# Reworking a Minibinder Against a DUF2147 Domain Protein

The target is a DUF2147 domain-containing protein from the Bacteroidota/Chlorobiota group, and the sequence shown may be one domain of it.

Target sequence: MKRNILFLLFAVAFSMMAHSQVDQILGRWKTIDDEDGSTKSIVYIFKATNGKYYGKIEHLFKNPDKKCTACTGANKDKPVSGMLILNEMTEKNGTLTGGTILDPNNGKIYKCNISYDAKTGNLSVRGSLDRGGIIGRTQTWVKNK

Starting minibinder: GNHGDLSDEELLAMRQTNLPIVQAQLEEAIAAGDDPELERFFRDIAEQLEEEIRETKAAIAAQ

Predicted starting complex, target first:
Amino acid sequence: MKRNILFLLFAVAFSMMAHSQVDQILGRWKTIDDEDGSTKSIVYIFKATNGKYYGKIEHLFKNPDKKCTACTGANKDKPVSGMLILNEMTEKNGTLTGGTILDPNNGKIYKCNISYDAKTGNLSVRGSLDRGGIIGRTQTWVKNK
Amino acid sequence: GNHGDLSDEELLAMRQTNLPIVQAQLEEAIAAGDDPELERFFRDIAEQLEEEIRETKAAIAAQ
Repeated sequence: MKRNILFLLFAVAFSMMAHSQVDQILGRWKTIDDEDGSTKSIVYIFKATNGKYYGKIEHLFKNPDKKCTACTGANKDKPVSGMLILNEMTEKNGTLTGGTILDPNNGKIYKCNISYDAKTGNLSVRGSLDRGGIIGRTQTWVKNK
Repeated sequence: GNHGDLSDEELLAMRQTNLPIVQAQLEEAIAAGDDPELERFFRDIAEQLEEEIRETKAAIAAQ
């Protein structure tokens, strides 16, 4: 009896910690230009009513009227501002995974993993491919208050 | 909190937009033939998008 209650309380506490960590991924985030350190965009990460997580570009600082000229198909020449770039993400162990990131600079879709770094308060956003991808690297996104 | 909503029409449009992009990237990965993990990733995403498109169309039709 007492041992089973302890395991149940531990399992509940672990689940609550993972859920709280995902909540820290949501909200508005600055993307940073690696070359000059300036803010490129604001991305809004949110949970939709279907239980999945999405992210849209809310604002572009340097070129607010930018079109996705590198995109193909229905994305060709669409405004980059307002574009859904994080799609179909699911929660796993306090991270977002299982979904994709669209890069408006080349119109390509990548596997995406997102985690919150409690030491810095930043997101680690990994668009990954094993080989041959244009973007197979980690970006750091900074909280936008 | 940070909750938003996407209508079934918005989801369908996004999924229909992304499917041919993913399919093209899958075909590129197949033609290159040197990265089976990338090929599996794009195949899995394309299959998920096809299923979600089907389900989203059915949800719209039921309205």

The structures here are computed models, and whether a substitution strengthens, weakens or preserves binding was likewise judged by computation, not by measurement.

## The N-terminal loop and the two helices

The first variant carries four substitutions in the binder: Leu6 to Arg, Leu11 to Ala, Arg15 to Lys and Phe42 to Leu. It is expected to be a much weaker binder, so the starting design remains the template. There, Leu6 in the loop packs against the target's Phe46, Tyr54 and Leu84, and Leu11 in helix 1 also rests on Tyr54. Arg15 pairs with the target's Glu88, and Phe42 in helix 2 only grazes Ile109 and Leu129. The variant has no reliable modelled pose, so its new contacts cannot be read. One plausible reason is that Arg6 puts a charge where the target offers mostly greasy surface.

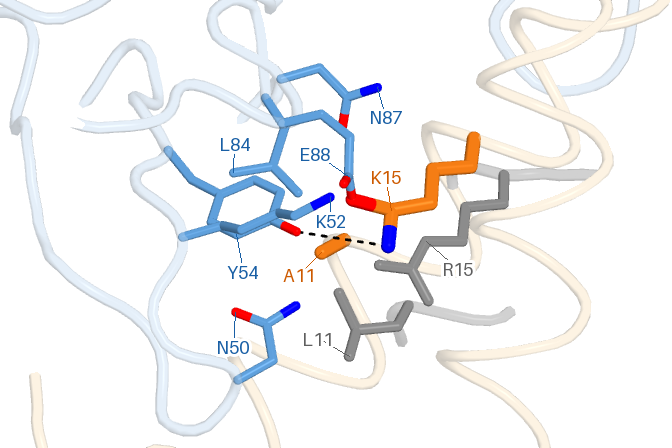
Close-up of Arg15 to Lys and Leu11 to Ala, with the old side chains in gray, the new ones in orange and target residues, including Tyr54, Leu84 and Glu88, in blue. Only one of the repeated predictions is pictured each time, with dashes for its possible hydrogen bonds; the text follows the consensus of the predictions, so the two can differ.

The next variant changes Arg15 to Leu and Phe41 to Leu. Its predicted binding is much weaker, and the template stands. Arg15 loses its salt bridge, and Leu15 merely lies against the target's Glu88. In helix 2, Phe41 packs on the target's Tyr110 and Lys111, while Leu41 keeps only Lys111. Gln48 gains a hydrogen bond to the backbone of the target's Gly98, but Leu6 lets go of Leu84. The loss of positive charge beside Glu88 probably hurts, especially as the binder's own Glu52 now sits near that residue.

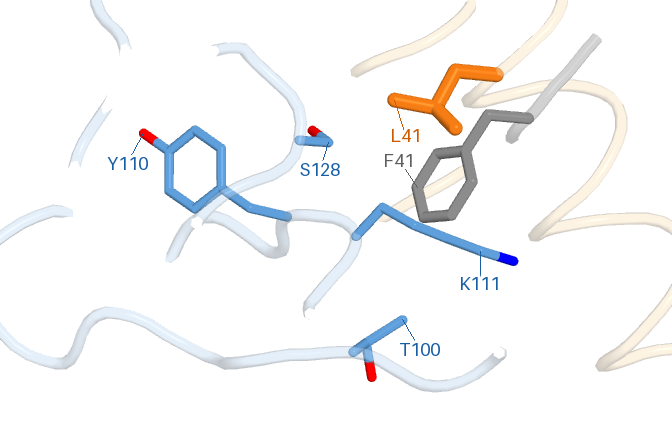
Close-up of Phe41 to Leu, with the target's Thr100, Tyr110, Lys111 and Ser128.

## Along helix 1 and across to helix 2

Here Thr17 becomes Tyr in helix 1 and Leu38 becomes Tyr in helix 2. The pair is computed to be neutral, and the template is kept. Thr17 packs on the target's Ala74 and Asn75; Tyr17 keeps Asn75 and reaches Cys71 and Leu102. Leu38 sits on Leu129, whereas Tyr38 moves to Asp130 and Arg131. Phe42 picks up Ile109, but Gln25 loses its packing on Lys108. The larger side chains perhaps gain about as much contact as the rest of the interface gives up.

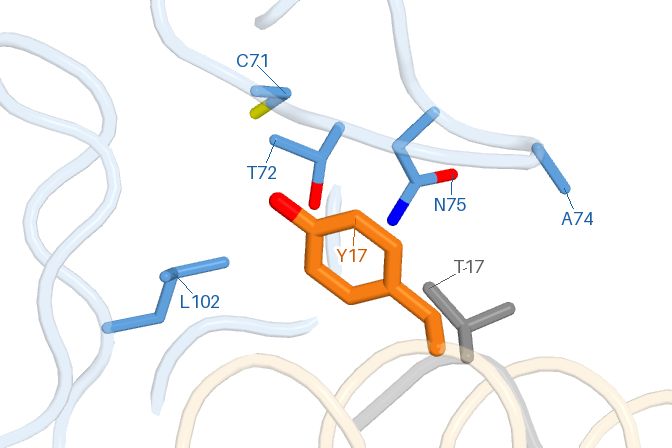
Close-up of Thr17 to Tyr, with the target's Cys71, Ala74, Asn75 and Leu102 among the residues drawn.

Two further substitutions in helix 1 come together: Met14 to Val and Glu28 to Arg. Predicted binding is essentially unchanged, and neither is carried forward. Met14 packs on the target's Leu84 and Asn87, and the shorter Val14 retains only Leu84. Glu28 forms a salt bridge with the target's Lys108, while Arg28, with the same sign of charge as that lysine, makes no lasting contact. Arg15 now also packs on Glu88, which may offset part of the loss.

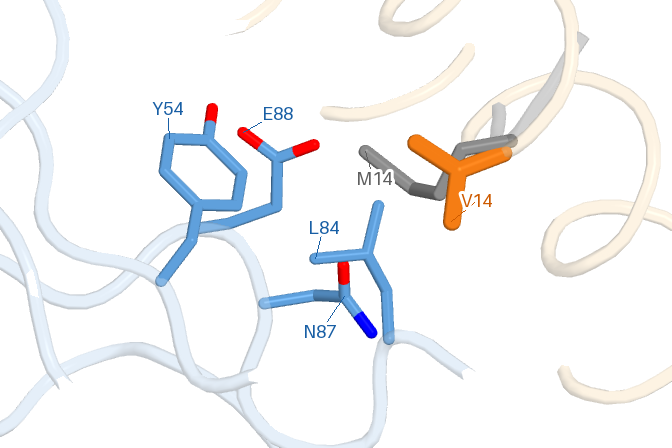
Close-up of Met14 to Val, with the target's Tyr54, Leu84, Asn87 and Glu88.

The following variant takes Asn18 to Tyr and Ile21 to Phe. It is computed to be highly unfavorable, leaving the template as it was. Both original side chains pack on the target's Ile109, so the two substitutions enlarge neighboring parts of one contact. The model no longer places the binder with confidence. Two added aromatic rings may simply be too bulky for this surface, though the variant cannot say which of them matters more.

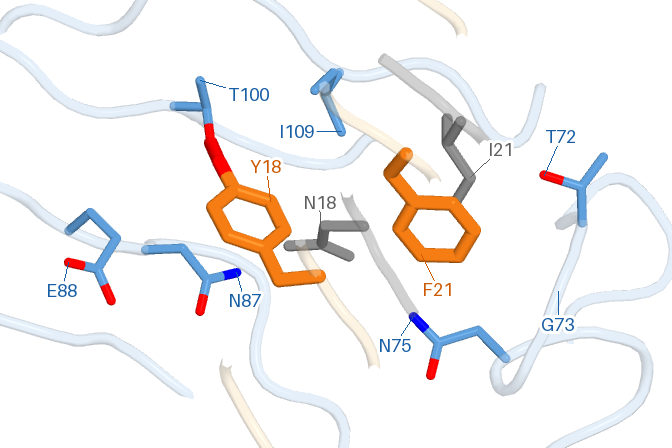
Close-up of Ile21 to Phe and Asn18 to Tyr, with the target's Ile109, Asn75 and Thr100 among the residues drawn.

## From Tyr54 to Lys111 on the target

Tyr replaces both Leu11 in helix 1 and Phe41 in helix 2. The variant is expected to be a much weaker binder, and the template does not change. Yet the contacts look respectable: Tyr11 stays on the target's Tyr54 and adds packing and a hydrogen bond to Asn50. Tyr41 bonds to the backbone of Lys111 and packs on that residue, though it loses the Tyr110 contact that Phe41 has. The contacts alone do not explain so large a drop.

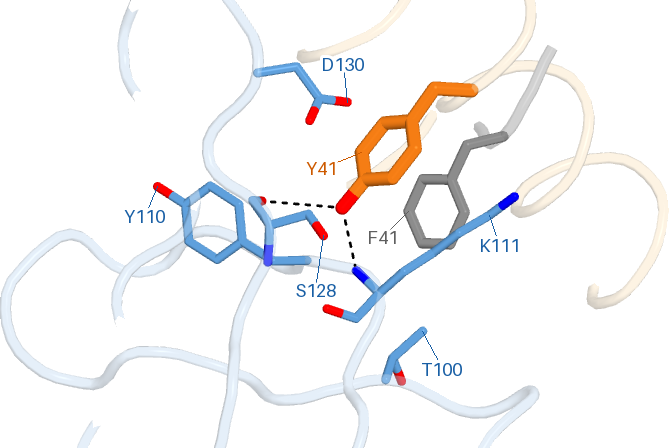
Close-up of Phe41 to Tyr, with the target's Thr100, Tyr110, Lys111, Ser128 and Asp130.

The next set is Leu6 to Pro, Arg15 to Leu, Gln25 to Met and Glu37 to Ala. Predicted binding is much weaker, and none of the four is kept. In the template, Gln25 packs on the target's Lys108 and hydrogen-bonds to the backbone of Ile109, an interaction Met cannot replace in kind. Leu6 and Arg15 supply the greasy and charged contacts already described, while Glu37 makes no steady contact. Without a dependable pose, the damage cannot be divided among the four, but losing both the Leu6 packing and the Arg15 charge is a likely contributor.

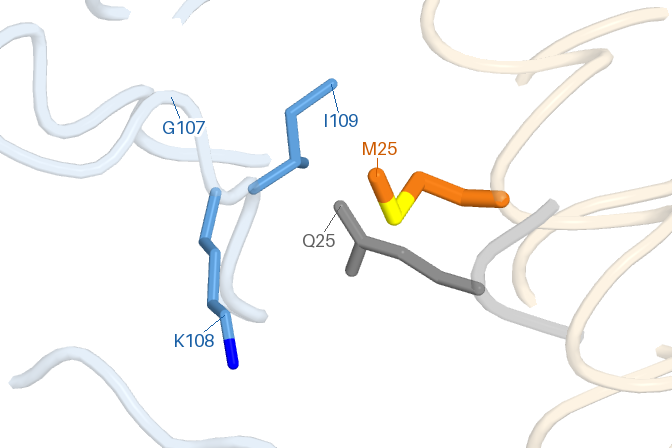
Close-up of Gln25 to Met, with the target's Gly107, Lys108 and Ile109.

Gly4 to Ser and Arg15 to Trp make up the next variant. It is computed to be very unfavorable, and the template persists. Gly4 contributes a hydrogen bond between its backbone and that of the target's Lys47, while Arg15 holds Glu88. The predicted complex is too uncertain to show whether either interaction survives. Trp can offer size and aromaticity but no positive charge to answer Glu88, which may be part of the problem.

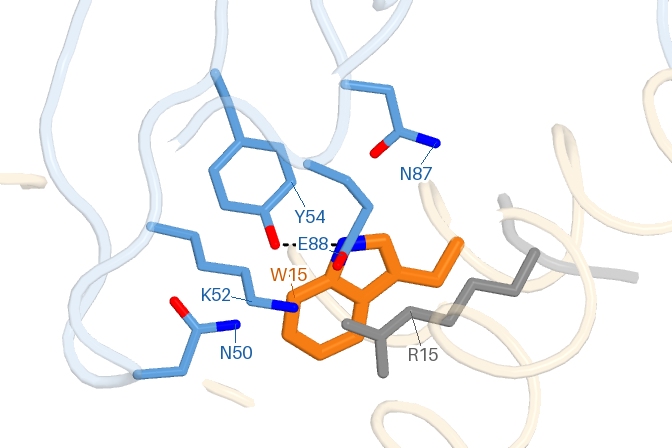
Close-up of Arg15 to Trp, with the target's Asn50, Lys52, Tyr54, Asn87 and Glu88.

## Helix 2 and its partners

A single substitution follows, Asp44 to Glu in helix 2. This variant is expected to be a stronger binder, and it becomes the new template, with Glu44 carried forward. The negative charge is retained on a slightly longer side chain. Neither Asp44 nor Glu44 has a steady contact with the target, so the interface offers no explanation for the gain.

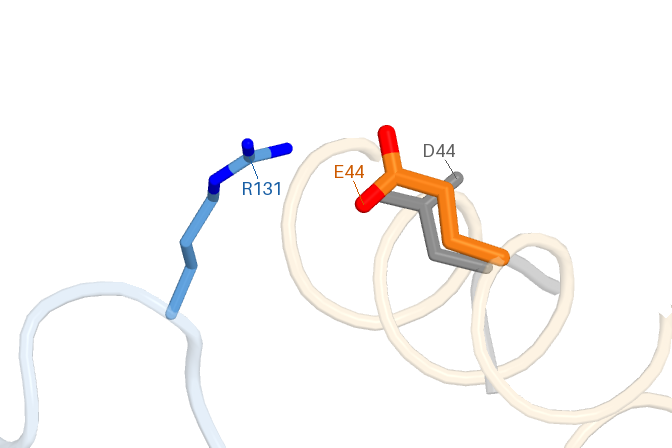
Close-up of Asp44 to Glu, with the target's Arg131.

On that template, Asp5 becomes Glu, Leu6 becomes Arg, Leu38 becomes Gln and Glu44 becomes Gln. The result is computed to be much less favorable, and Glu44 and the other template residues stay. Arg6 finds no steady partner in place of the target's Phe46, Tyr54 and Leu84. Gln38 keeps Leu129 but loses Asp130, and Asn2 no longer packs on Leu26, Gly27 or Tyr44. Phe41 and Phe42 gain Thr100 and Ile109 respectively. A charged side chain probably cannot stand in for Leu6, though the other three substitutions may also contribute.

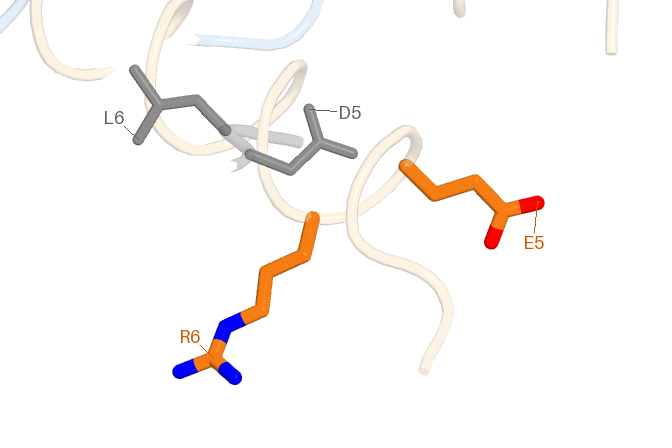
Close-up of Leu6 to Arg and Asp5 to Glu, with the old binder laid onto the new pose and no target residue close enough to be drawn.

The next variant combines Leu11 to Glu, Thr17 to Ser, Glu37 to Gln and Leu38 to Ser. Its predicted binding is weaker, and the template holds. Leu11 packs on the target's Tyr54, but Glu11 only brushes Asn50. Ser17 has lighter contact with Ala74 and Asn75 than Thr17 does, and Ser38 drops both Leu129 and Asp130. Glu37 has only a faint contact with Gly132 to lose. The likely cause is a general loss of nonpolar surface, with no single substitution identifiable as the main one.

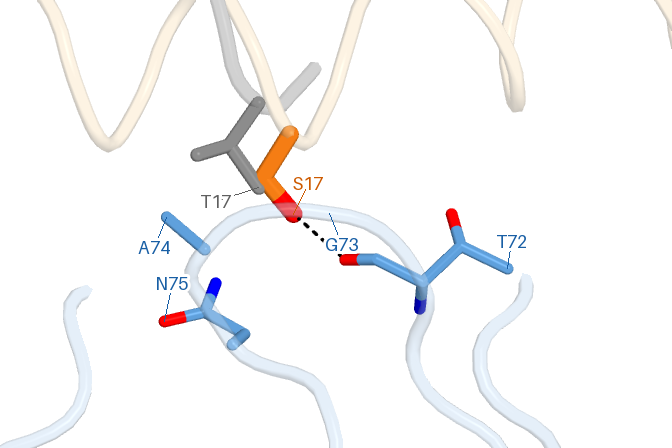
Close-up of Thr17 to Ser, with the target's Thr72, Gly73, Ala74 and Asn75.

## Around Tyr110 and Leu129

In helix 2, Leu38 becomes Ala and Phe41 becomes Trp. The pair is computed to be favorable, and both substitutions enter the template alongside Glu44. Ala38 gives up the packing of Leu38 on the target's Leu129 and Asp130. Trp41, by contrast, spreads over Thr100, Tyr110 and Lys111, where Phe41 packs only on Lys111. The broader aromatic surface of Trp41 plausibly accounts for the gain, but the two substitutions are not tested apart.

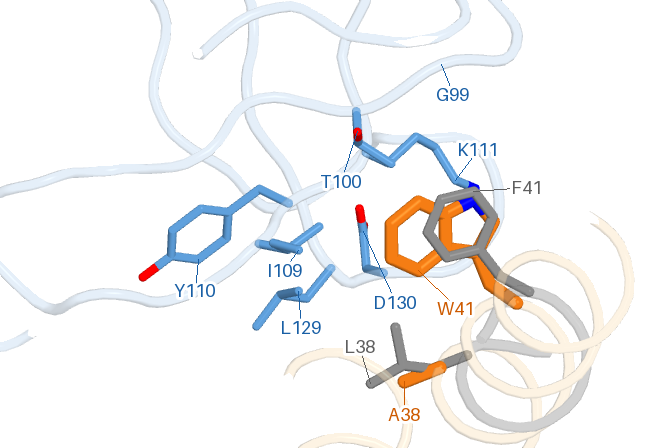
Close-up of Phe41 to Trp and Leu38 to Ala, with the target's Thr100, Tyr110, Lys111 and Leu129 among the residues drawn.

Phe42 to Trp and Glu52 to Val come next. Together they are expected to give a weaker binder, so the template is retained. Trp42 has more contact than Phe42, packing on the target's Ile109, Tyr110 and Leu129. But Trp41 loses Thr100 and Tyr110, and Gln25 loses Lys108. Glu52, which forms a salt bridge with the target's Lys52 despite lying near Glu88, becomes a Val that touches both only lightly. A second bulky Trp may gain its contacts at the expense of the first.

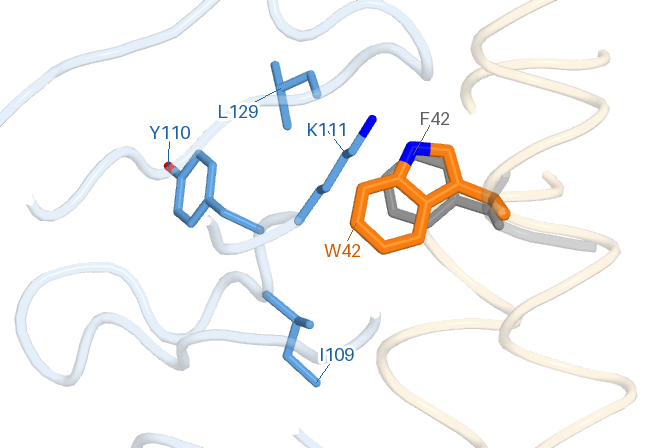
Close-up of Phe42 to Trp, with the target's Ile109, Tyr110, Lys111 and Leu129.

## The loop residue beside Phe46, and its distant neighbors

Now Leu6 alone becomes Tyr. Predicted binding is much weaker, and Leu6 stays in the template. Because this is the only substitution, the loss belongs to it. Leu6 lies against the target's Phe46, Tyr54 and Leu84; with Tyr6 the model finds no convincing arrangement. The added size and the polar hydroxyl may both be unwelcome here.

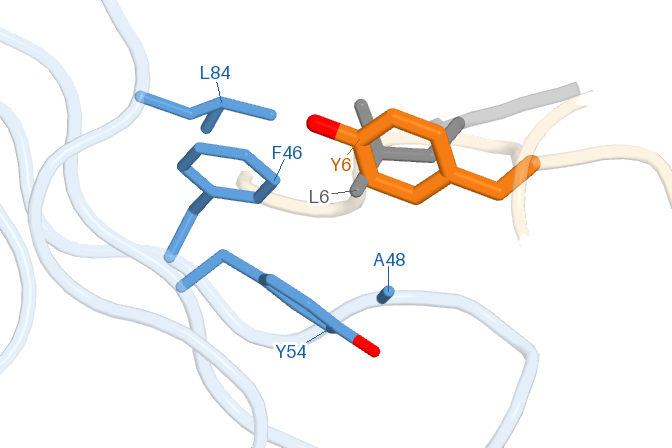
Close-up of Leu6 to Tyr, with the target's Phe46, Ala48, Tyr54 and Leu84.

The next variant has Arg15 to Trp, Ala38 to Leu, Trp41 to Phe and Glu52 to Gln; the middle two restore the starting residues. It is computed to be far less favorable, and the template keeps all four of its residues. Arg15 and Glu52 form salt bridges with the target's Glu88 and Lys52, and neither replacement carries a charge. That loss is a reasonable suspect, but the pose is too unsure to confirm it or to isolate the effect of Trp41 to Phe.

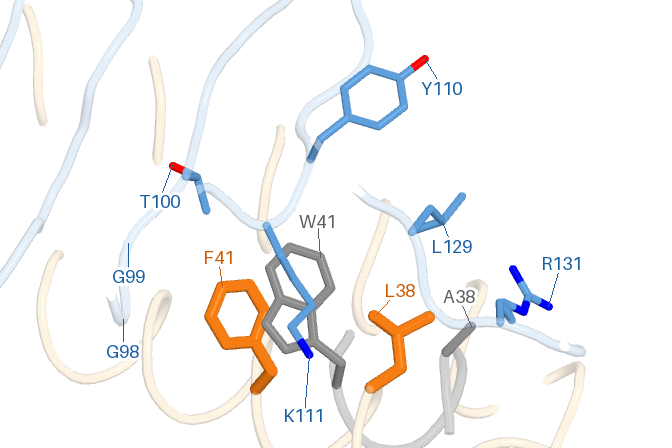
Close-up of Trp41 to Phe and Ala38 to Leu, with the target's Thr100, Tyr110, Lys111 and Leu129 among the residues drawn.

Leu6 is again changed alone, this time to Glu. The variant is expected to be a much weaker binder, and the template is unaltered. Glu6 still packs on the target's Phe46 and gains a salt bridge with Lys56, but contact with Tyr54 and Leu84 disappears. The new charge pair apparently does not repay the lost greasy packing.

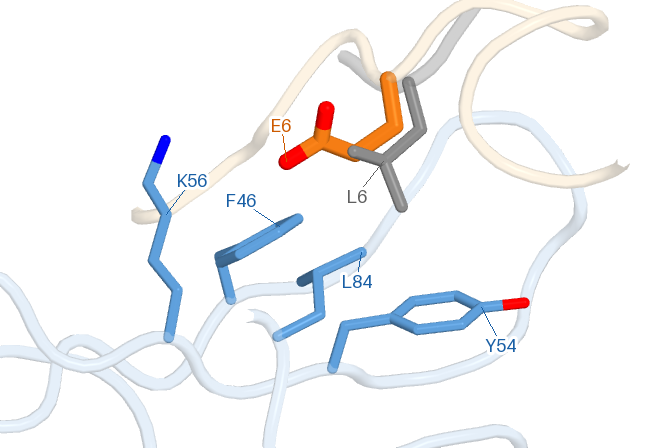
Close-up of Leu6 to Glu, with the target's Phe46, Tyr54, Lys56 and Leu84.

Leu6 to Gln is then paired with Glu37 to Asp. Predicted binding is again much weaker, and neither substitution is adopted. Gln6 only skims the target's Phe46, Ala48 and Leu84. Asp37, one carbon shorter than Glu37, no longer packs on Arg131. Met14 gains contact with Glu88, but that does not rescue the variant. The polar Gln6 is probably a poor match for this nonpolar site, although Asp37 may add to the loss.

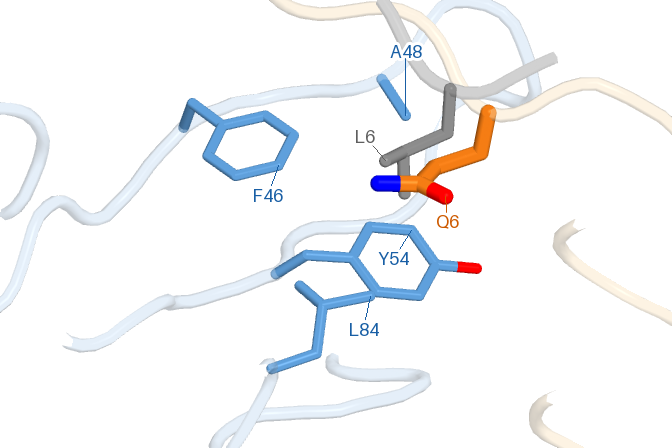
Close-up of Leu6 to Gln, with the target's Phe46, Ala48, Tyr54 and Leu84.

## Met14, then the loop and helix 2 together

Met14 to Phe in helix 1 is combined with Ala38 to Ile in helix 2. This variant is computed to be strongly unfavorable, and the template remains in place. Met14 packs on the target's Leu84 and Asn87, while Ala38 has no steady contact. No dependable pose emerges for the pair. The extra bulk may be hard to accommodate, but which position is responsible remains open.

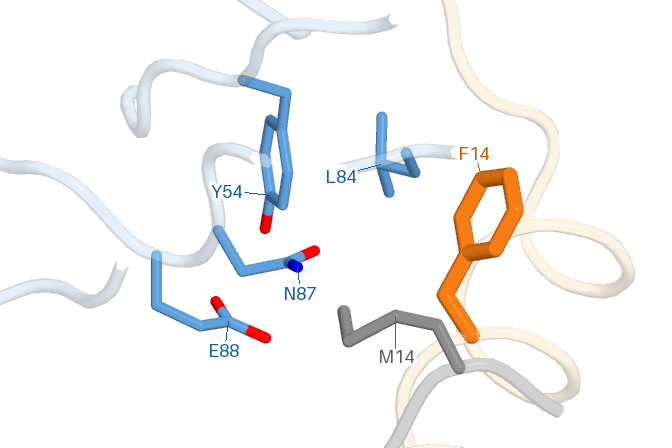
Close-up of Met14 to Phe, with the target's Tyr54, Leu84, Asn87 and Glu88.

Four substitutions then arrive together: Gly4 to Glu, Arg40 to Ala, Phe42 to Tyr and Gln48 to Arg. The variant is expected to be a stronger binder, and all four are carried forward. Glu4 keeps the backbone hydrogen bond with the target's Lys47, packs on Phe46 and adds a salt bridge with Lys56. Tyr42 hydrogen-bonds to the backbone of Ile109, and Arg48 does the same with Gly98. Residue 40 has no steady contact before or after. The added polar and charged interactions probably help, but their shares cannot be separated.

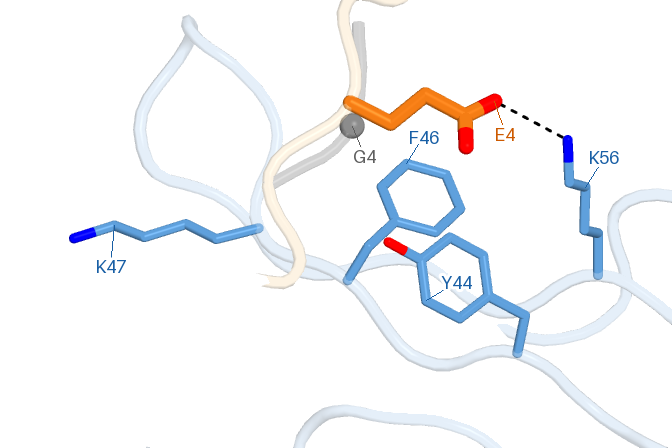
Close-up of Gly4 to Glu, with the target's Tyr44, Phe46, Lys47 and Lys56.

## The whole interface

That variant is the best design overall, and its predicted binding is much stronger than that of the starting minibinder. It differs by Glu4, Ala38, Ala40, Trp41, Tyr42, Glu44 and Arg48.

Final minibinder: GNHEDLSDEELLAMRQTNLPIVQAQLEEAIAAGDDPEAEAWYREIAERLEEEIRETKAAIAAQ

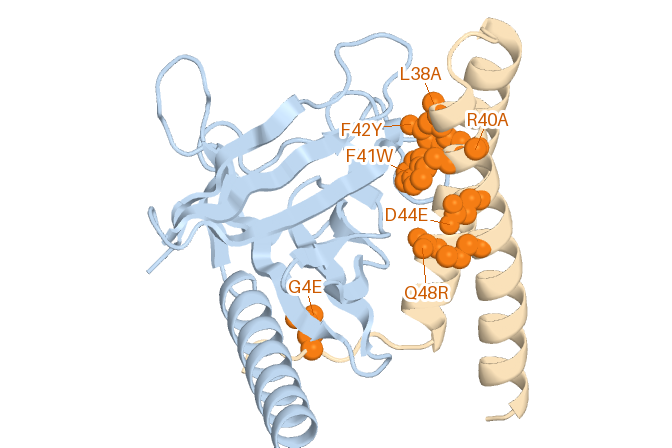
The whole final complex, with the target in pale blue, the binder in pale orange and the side chains that differ from the start as orange spheres.

## What this target wants from a binder

The predictions favor a nonpolar, aliphatic residue at binder position 6, against the target's Phe46, Tyr54 and Leu84. This is the firmest lesson: Tyr and Glu each fail there alone, and Arg, Pro and Gln appear only in much weaker variants. Leu11 beside Tyr54 also looks worth keeping, though its replacements were always tested in company.

Charge should match its surroundings. The predictions favor Arg15 facing Glu88 and Glu52 facing Lys52, and every variant that alters either one is weaker, always with other substitutions present. Glu4 near Lys56 belongs to a favorable group. Glu at position 6 shows that a salt bridge is no bargain if it costs the greasy contact. The Glu28 pairing with Lys108 seems less critical, since losing it alongside Met14 to Val leaves the prediction unchanged.

On helix 2, a broad aromatic residue suits position 41, where Trp covers Thr100, Tyr110 and Lys111, with small Ala38 nearby in sequence. Tyr42 and Arg48 add hydrogen bonds to the target's backbone, but their individual value is untested. Glu44 is favorable on its own, for reasons the contacts do not reveal.

What to avoid is polarity or charge at position 6 and, more tentatively, extra bulk at positions 14, 18, 21 and 42. Bulk is not always harmful, as Tyr17 and Tyr38 together prove neutral. More contact is no guarantee either: Trp42 gains its own while Trp41 loses some.